The starting design was a nanobody set against the MepB protein from the Terrabacteria group.

Target sequence: MKSINIIKLVFPDFEVIQYDNQNDLYEGFVFVSNSFKYRSRLAKKTPKKEGYFVTFWEKIDGINHPYNKEDTCDYFIILVIDEENKGYFKIPKKDLIEKGIVKSETQKGKMGMRVYPSWNLGLLNKEASKTQKWQLEYFYNL

Starting nanobody, numbered sequentially along its chain: QVQLQESGGGLVQAGGSLRLSCAASGSISNINRMGWYRQAPGKQREFVAISQGGFINYAGSVKGRFTISRDNAKNTVYLQMNSLEPEDTAVYYCNVLAKLQEYWGQGTQVTVSA

Structure prediction before any mutation:
Amino acid sequence: MKSINIIKLVFPDFEVIQYDNQNDLYEGFVFVSNSFKYRSRLAKKTPKKEGYFVTFWEKIDGINHPYNKEDTCDYFIILVIDEENKGYFKIPKKDLIEKGIVKSETQKGKMGMRVYPSWNLGLLNKEASKTQKWQLEYFYNL
Amino acid sequence: QVQLQESGGGLVQAGGSLRLSCAASGSISNINRMGWYRQAPGKQREFVAISQGGFINYAGSVKGRFTISRDNAKNTVYLQMNSLEPEDTAVYYCNVLAKLQEYWGQGTQVTVSA
């Protein structure tokens, strides 16, 4: 798992408590650092589209669901590794609920999302540009 | 390479205050984390406070009494320690993560007398 070696350096007192095996391609796992609980994913570069893609779903009784507000993690981590460009988004669960990414009584949730690190300059798609604007508030360069 | 210079330790009475500082110098780019850890005699080193990007975290035992702050122009992190207790007696270490490399200061002694 490529992402775990970077995550354990970045987050002190690191301890893995769960692997999300149904998300193997996106290196899913849950860890604790300094008493906070994090759900981590590695985003993937996709051909022909700006930015990177990551999935955030769980399988319950054979059916894929978005994560919901009852998830016990405090933060969601989306790591991006693209040659020399490395960084991560650290997003509170509550803010993902407000964005409609995590399911609640008022939000359907989403199975995945696109992310746009600081090095994605001059985005041509207007929706991508709007998304990057709020995402960068949670972005940390490595 | 990054070099860390700590200062501000010393002896104080319980209820007193100290301010620690740690200046980072050298090949300084992409400083992700600056923070403080401490190690009391016979104990393991423990987390005190970190500033990571714009996010600040404290250990529960110091929350409300200690304040971390950071001057990015000077690459310096500070720890304001108020309402000090004898249990805060420890060597305090500066910790920096830059360009995926972790750096530790030599430590500065803080001693709180009853």
């Amino acid at each position: 798992m490529k992402s775990i070696n970077i995550i354990k350096l970045v987050f002190p007192d690191f301890e893995v408590i769960q692997y999300d095996n149904q998300n193997d391609l996106y290196e899913g796992f849950v860890f604790v650092s300094n008493s906070f609980k994090y759900r981590s994913r590695l985003a993937k570069k996709t051909p022909k589209k700006e930015g990177y893609f990551v999935t955030f779903w769980e399988k319950i009784d054979g059916i894929n669901h978005p994560y919901n507000k009852e998830d016990t993690c405090d933060y969601f981590i989306i790591l991006v590794i693209d040659e020399e460009n490395k960084g991560y988004f650290k997003i509170p669960k509550k803010d993902l609920i407000e964005k409609g990414i995590v399911k609640s009584e008022t939000q359907k949730g989403k199975m995945g999302m696109r992310v746009y690190p600081s090095w994605n300059l001059g985005l041509l798609n207007k929706e991508a540009s709007k998304t990057q604007k709020w995402q960068l508030e949670y972005f940390y360069n490595l | 390479q990054v070099q860390l210079q700590e200062s501000g330790g010393g002896l104080v009475q319980a209820g007193g205050s100290l301010r620690l500082s740690c200046a980072a110098s050298g090949s300084i780019s992409n400083i992700n984390r600056m923070g403080w850890y401490r190690q009391a005699p016979g104990k393991q080193r423990e987390f005190v406070a970190i500033s990571q990007g714009g996010f600040i975290n404290y250990a529960g035992s110091v929350k409300g009494r200690f304040t971390i702050s950071r001057d990015n122009a000077k690459n310096t992190v500070y720890l304001q320690m108020n309402s000090l207790e004898p249990e805060d007696t420890a060597v305090y270490y500066c910790n920096v993560l830059a360009k995926l490399q972790e750096y530790w200061g030599q430590g500065t002694q803080v001693t709180v007398s009853a």

Binder Arg33 in CDR1 and Gln52 in CDR2 hydrogen-bonded to the backbone of target Val10, in a helix, while Leu97 and Leu100 in CDR3 lay against target Leu9. Binder Asn30, Asn32 and Leu100 met target Leu142, Gln52 also bonded to target Tyr88, and Phe55 rested on target Lys90. From the framework, Tyr37 and Phe47 covered target Pro12 and Asn34, respectively. All structures and outcomes here were computed, and none was confirmed by experiment.

Round 1 tried Gly53→Leu in CDR2, a predicted loss. The glycine had only grazed target Tyr140, and with leucine the model could not place the binder reliably. This spot may need glycine's small size or backbone freedom.

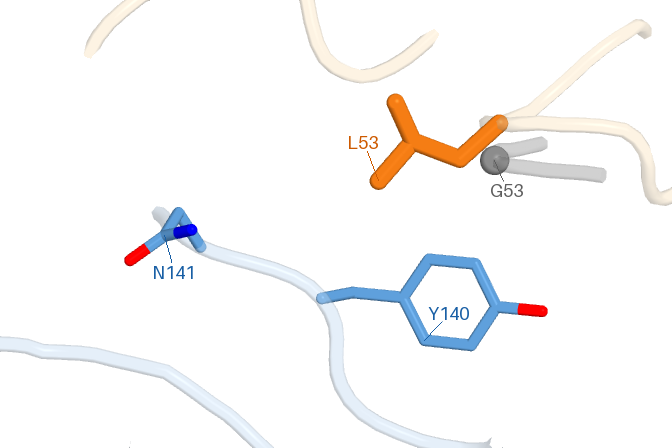
Gly53→Leu near target Tyr140 and Asn141, with the old side chain gray, the new one orange and target residues blue. Dashes in these pictures mark polar contacts in a single prediction; the text follows the consensus of the predictions, so the two can differ.

In round 2, Asn57→Tyr in CDR2 made the design less likely to bind, by the model. Asparagine had brushed target Phe36 and Lys90, whereas tyrosine left the pose uncertain, perhaps because its ring was too large for the space.

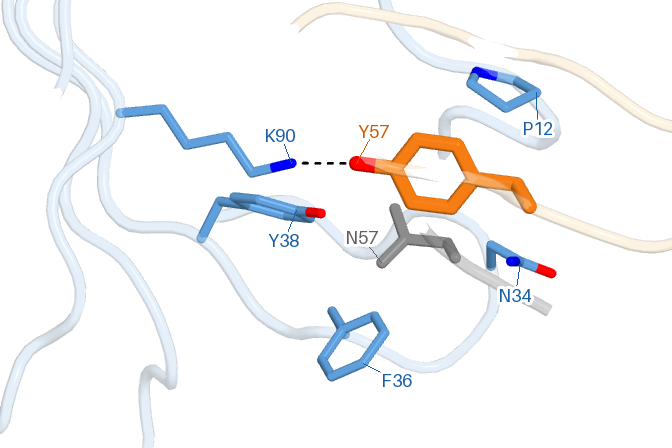
Asn57→Tyr with target Asn34, Phe36 and Lys90.

Round 3 swapped Gly54→Lys in CDR2, for a large predicted gain. Glycine had held no consistent contact, and lysine only skimmed target Tyr140. Elsewhere, binder Asn57 gained a hydrogen bond to the backbone of target Asn34, and Leu100 left target Leu9. The lysine's own contact explained little, though replacing a flexible glycine may have steadied the loop. This design became the baseline.

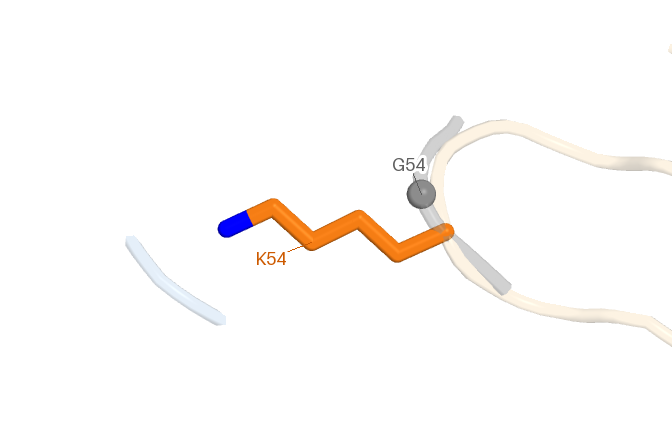
Gly54→Lys, with no target residue near enough to draw.

Round 4 paired Leu97→Phe with Leu100→Phe in CDR3, and the predicted loss was large. Leu97 had sat against target Val10, and Leu100 against target Ile6, Lys86 and Leu142. The variant had no dependable pose. Rigid rings may fit this largely aliphatic patch poorly, but neither swap was tested separately.

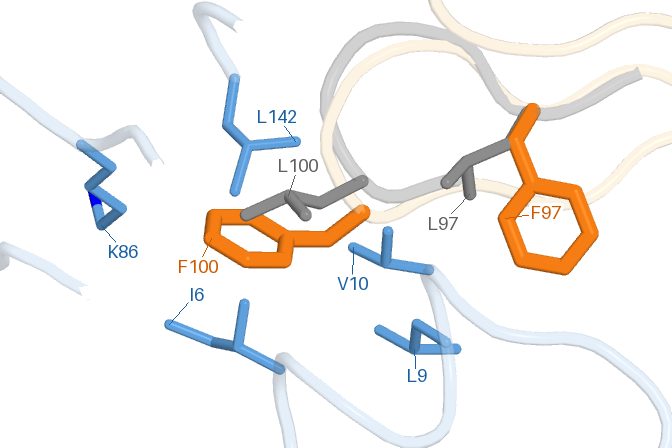
Leu97→Phe and Leu100→Phe overlaid on the earlier pose, with target Ile6, Leu9, Val10, Lys86 and Leu142.

With Arg33→Val in CDR1 and Tyr58→Phe in CDR2, round 5 was far less likely to bind, by the model. Arg33 had been bonding to the backbone of target Leu9 and Val10, which a valine side chain cannot do, while Tyr58 had no lasting contact. No clear placement emerged, and this round alone could not apportion the loss.

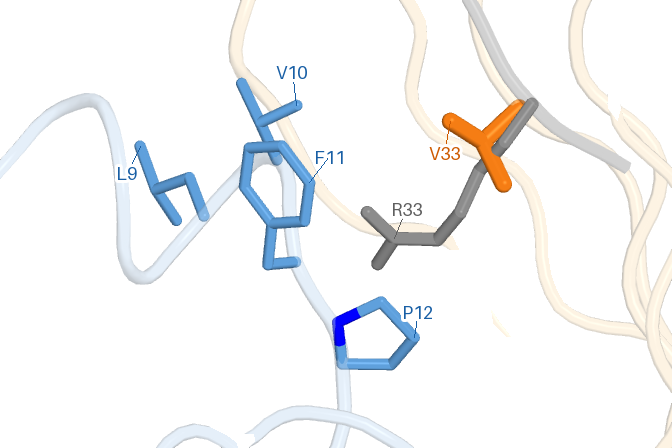
Arg33→Val overlaid on the earlier pose, with target Leu9, Val10, Phe11 and Pro12.

Round 6 took Tyr58→Phe by itself, and the prediction was essentially unchanged. Neither ring kept contact with the target, so the hydroxyl appeared dispensable and suspicion for round 5 fell on Arg33→Val. The baseline kept its tyrosine.

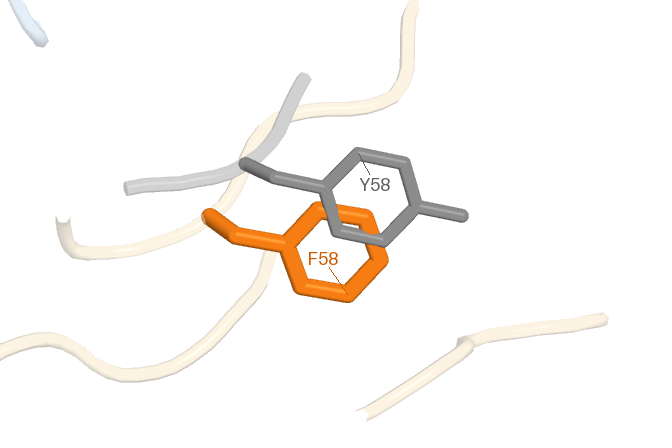
Tyr58→Phe, with no target residue in drawing range.

Round 7 combined Asn30→Ser in CDR1 with Lys54→Pro, giving a predicted loss. Serine gave up asparagine's faint contact with target Leu142. Proline pressed against target Tyr140 more fully than lysine had, and binder Phe47 picked up target Pro12. The added packing did not account for the loss, which could have come from either swap.

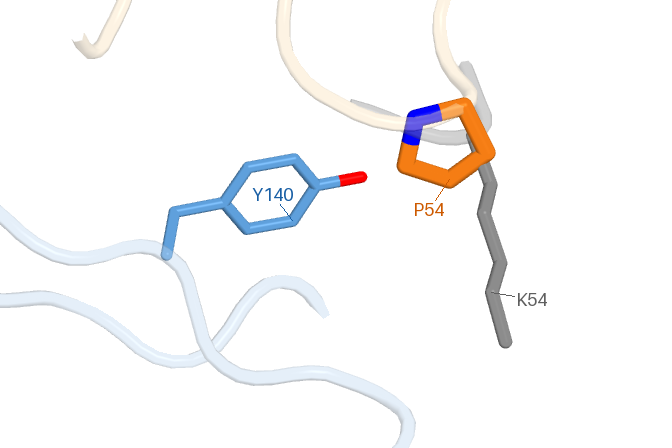
Lys54→Pro beside target Tyr140.

In round 8, Gln52→His brought a predicted loss. Glutamine had bonded to the backbone of target Val10. Histidine instead bonded to target Tyr88 and the backbone of Asn141, and lay against Tyr88, Tyr140 and Leu142. The binder shifted, breaking the bonds from its Arg33 to target Val10 and from its Asn32 to target Tyr88. Histidine's new contacts seemingly did not make up for those it displaced.

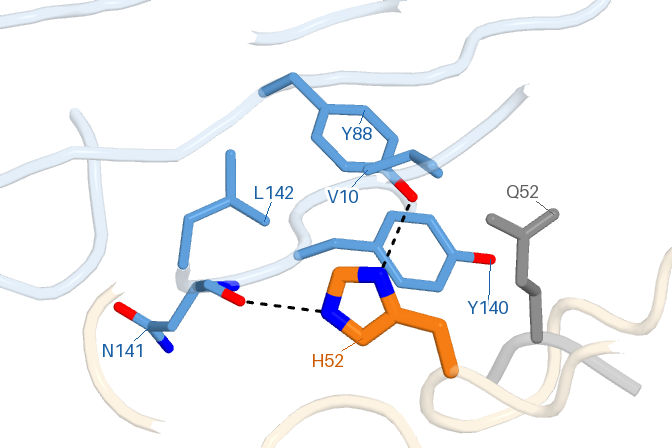
Gln52→His with target Val10, Tyr88, Tyr140, Asn141 and Leu142.

Round 9 tested Arg33→Val alone, and the design was much less likely to bind, by the model. Without the arginine's bonds to the backbone of target Leu9 and Val10, the pose was again unresolved. This swap was enough to account for round 5, suggesting that Arg33 anchored this baseline to the helix.

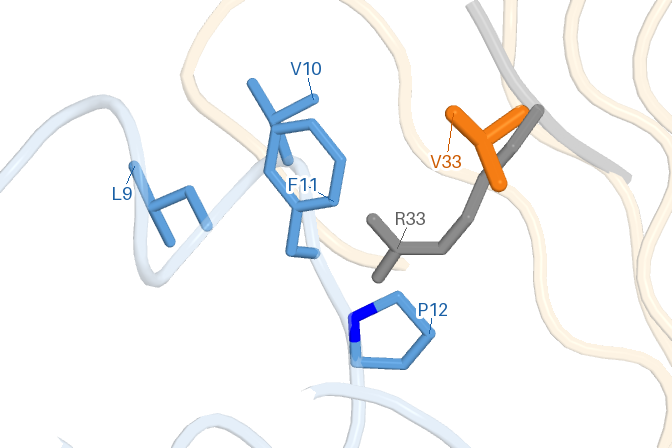
Arg33→Val superposed on the earlier pose, beside target Leu9, Val10, Phe11 and Pro12.

Round 10 made the CDR3 swap Glu102→Gln, a predicted loss. Glutamate had no regular contact, whereas glutamine bonded to the backbone of target Leu9 and met Pro12. Meanwhile, binder Arg33 lost its bond to that same backbone, and Asn32 let go of target Tyr88 and Leu142 while bonding to the backbone of Asn141. The new amide may have competed with the arginine.

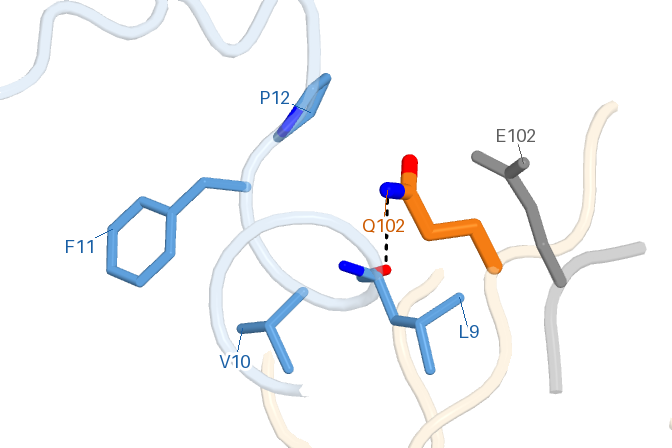
Glu102→Gln with target Leu9, Val10, Phe11 and Pro12.

Leu97→Met, in round 11, produced a large predicted loss. Leucine had rested on target Val10, and methionine gave no trustworthy pose. Together with round 4, this suggested that the site wanted leucine's compact, branched shape as well as its hydrophobicity.

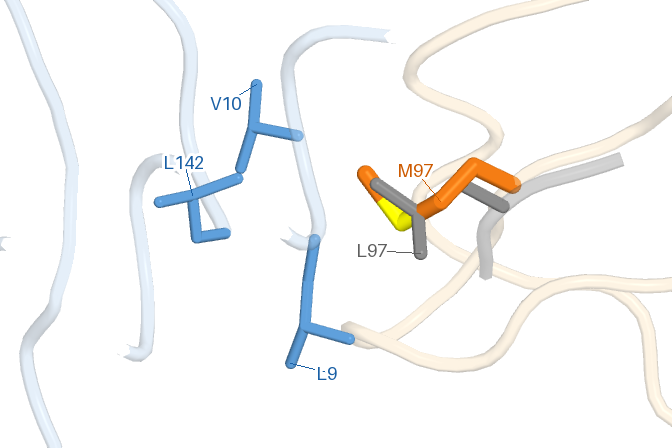
Leu97→Met near target Leu9, Val10 and Leu142.

Round 12 joined Arg33→Val and Gln52→His, and the design was more likely to bind, by the model. The bonds from both old residues to the target helix disappeared, and valine merely brushed target Leu142. Histidine made the same contacts as in round 8, around target Tyr88, Tyr140, Asn141 and Leu142. The binder shifted, and its Phe47 moved from target Asn34 to Pro12 and Asp13.

Each swap had been a predicted loss alone, so the gain belonged to the pair. Plausibly, histidine supplied a replacement anchor, while the smaller valine accommodated a pose that suited arginine poorly. Both entered the baseline.

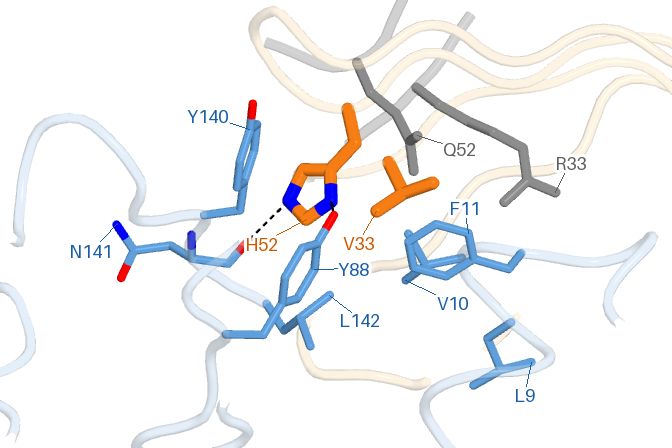
Arg33→Val and Gln52→His with target Leu9, Val10, Tyr88, Tyr140, Asn141 and Leu142.

Round 13 returned to Glu102→Gln, this time for a predicted gain. Both side chains lay against target Leu9, so the contacts did not explain the difference. A neutral amide may be easier to place beside a leucine than a charged carboxylate, and there was now no Arg33 to compete with. Gln102 was carried forward.

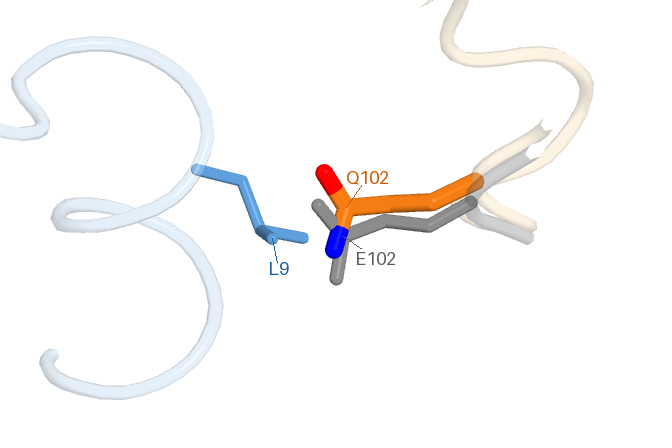
Glu102→Gln beside target Leu9.

Round 14 tried Asn30→Gly with Tyr58→Phe and left the prediction about level. Position 30 stayed clear of the target either way, and phenylalanine added only a glancing touch on target Asp13 to tyrosine's on Asn34. Both positions seemed peripheral, and neither swap was kept.

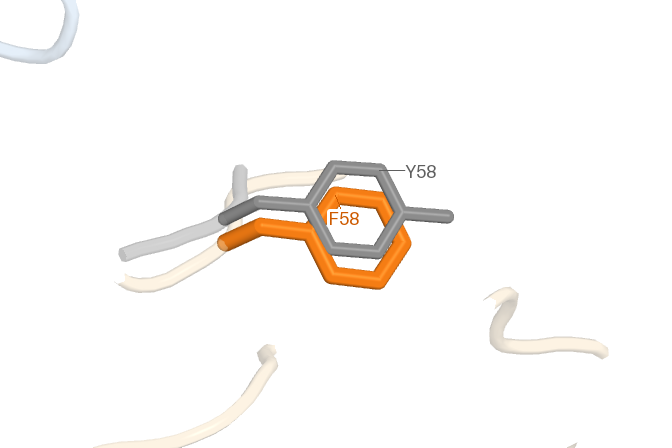
Tyr58→Phe, shown without target residues because none was close enough.

In round 15, His52→Phe with Tyr58→Gly gave a large predicted loss. The model found no settled pose. Phenylalanine kept a ring but could not reproduce histidine's bonds to target Tyr88 and Asn141. Glycine removed a light contact with target Asn34 and may have loosened the binder's backbone, so either swap could have been responsible.

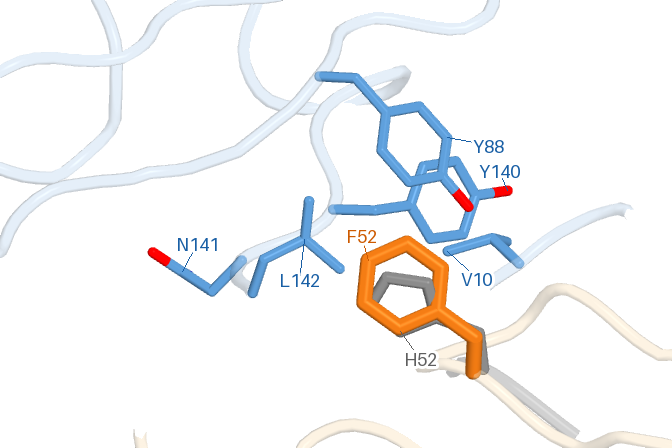
His52→Phe overlaid on the earlier pose, with target Tyr88, Tyr140, Asn141 and Leu142.

Round 16 combined Ile28→Thr in CDR1 with His52→Gln, leaving the design far less likely to bind, by the model. Neither residue at position 28 engaged the target. Glutamine kept both of histidine's hydrogen bonds and its packing on target Tyr88 and Tyr140, but missed Leu142. That modest change hardly explained so large a loss. Gln52 had also fared badly alongside Val33 in round 9, although an effect of Thr28 could not be excluded.

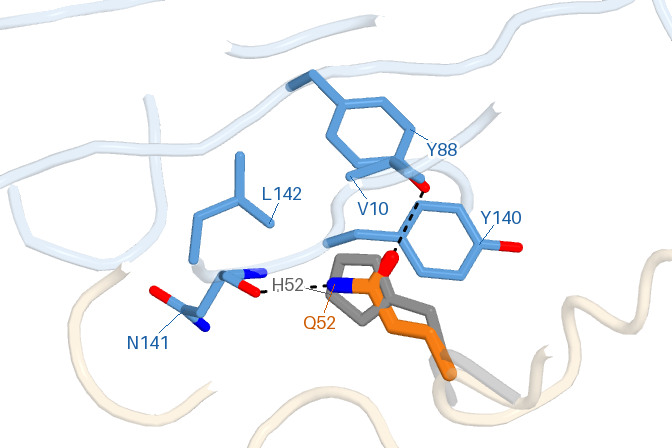
His52→Gln with target Tyr88, Tyr140, Asn141 and Leu142.

Round 17 swapped Phe55→Lys in CDR2, a large predicted loss. The ring had nestled among target Val10, Phe11, Lys90 and Tyr140. Lysine kept only Tyr140 of these and bonded to the backbone of target Glu137 and Phe139. Binder Asn57 also lost its bonds to target Asp13 and Asn34, and Asn32 came off target Leu142. The new polar contacts apparently could not replace a ring filling a largely hydrophobic site.

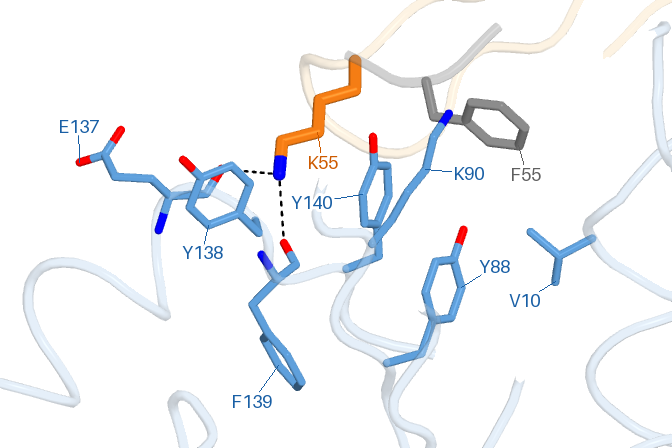
Phe55→Lys with target Val10, Lys90, Glu137, Phe139 and Tyr140.

Round 18 tried Ile56→Asn in CDR2, with no appreciable predicted change. Neither side chain maintained contact with the target, which probably explained the tolerance. The baseline kept isoleucine.

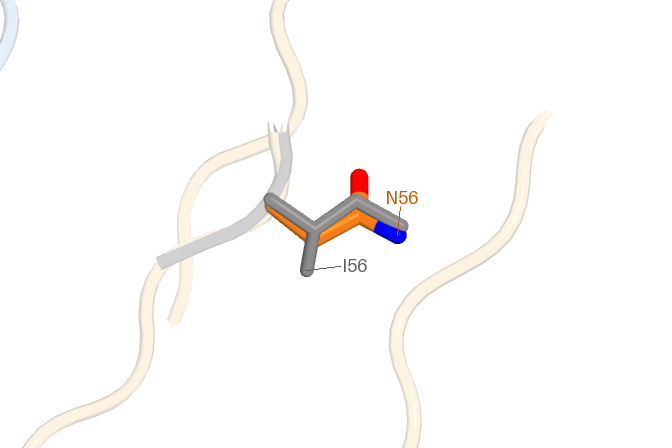
Ile56→Asn, with no target residue close enough to show.

The best design overall was the round 13 baseline, carrying Arg33→Val, Gln52→His, Gly54→Lys and Glu102→Gln. It was far more likely to bind than the start, by the model, although confidence in its interface was only moderate.

Final sequence: QVQLQESGGGLVQAGGSLRLSCAASGSISNINVMGWYRQAPGKQREFVAISHGKFINYAGSVKGRFTISRDNAKNTVYLQMNSLEPEDTAVYYCNVLAKLQQYWGQGTQVTVSA

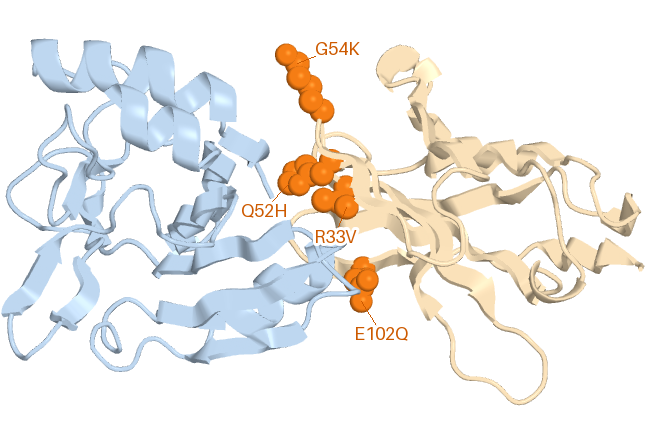
The whole final complex, with the target pale blue, the binder pale orange and the side chains changed from the start as orange spheres.

Against this target, the predictions favored an interface centered on CDR2. Position 52 did best with histidine, a ring able both to pack and to hydrogen-bond around target Tyr88, Tyr140, Asn141 and Leu142, provided valine accompanied it at 33. Position 55 favored phenylalanine against target Val10, Phe11, Lys90 and Tyr140, and position 57 a small amide bonding to target Asp13, Ser33 and Asn34. Glycine was preferred at 53 and lysine at 54, despite little direct contact.

Along the target helix at Ile6 and Leu9, the predictions favored leucines at binder positions 97 and 100, with neutral glutamine at 102 once the Val33 and His52 pair was present. Binder Tyr37, Phe47 and Ile50 covered target Pro12, and Asn32 met target Asn141 and Leu142, but these were never varied. Asn at 56, Phe at 58 and Gly at 30 were tolerated. The model argued against bulky replacements at 53 and 57, lysine at 55, methionine at 97, phenylalanines at both 97 and 100, and changing either 33 or 52 without the other.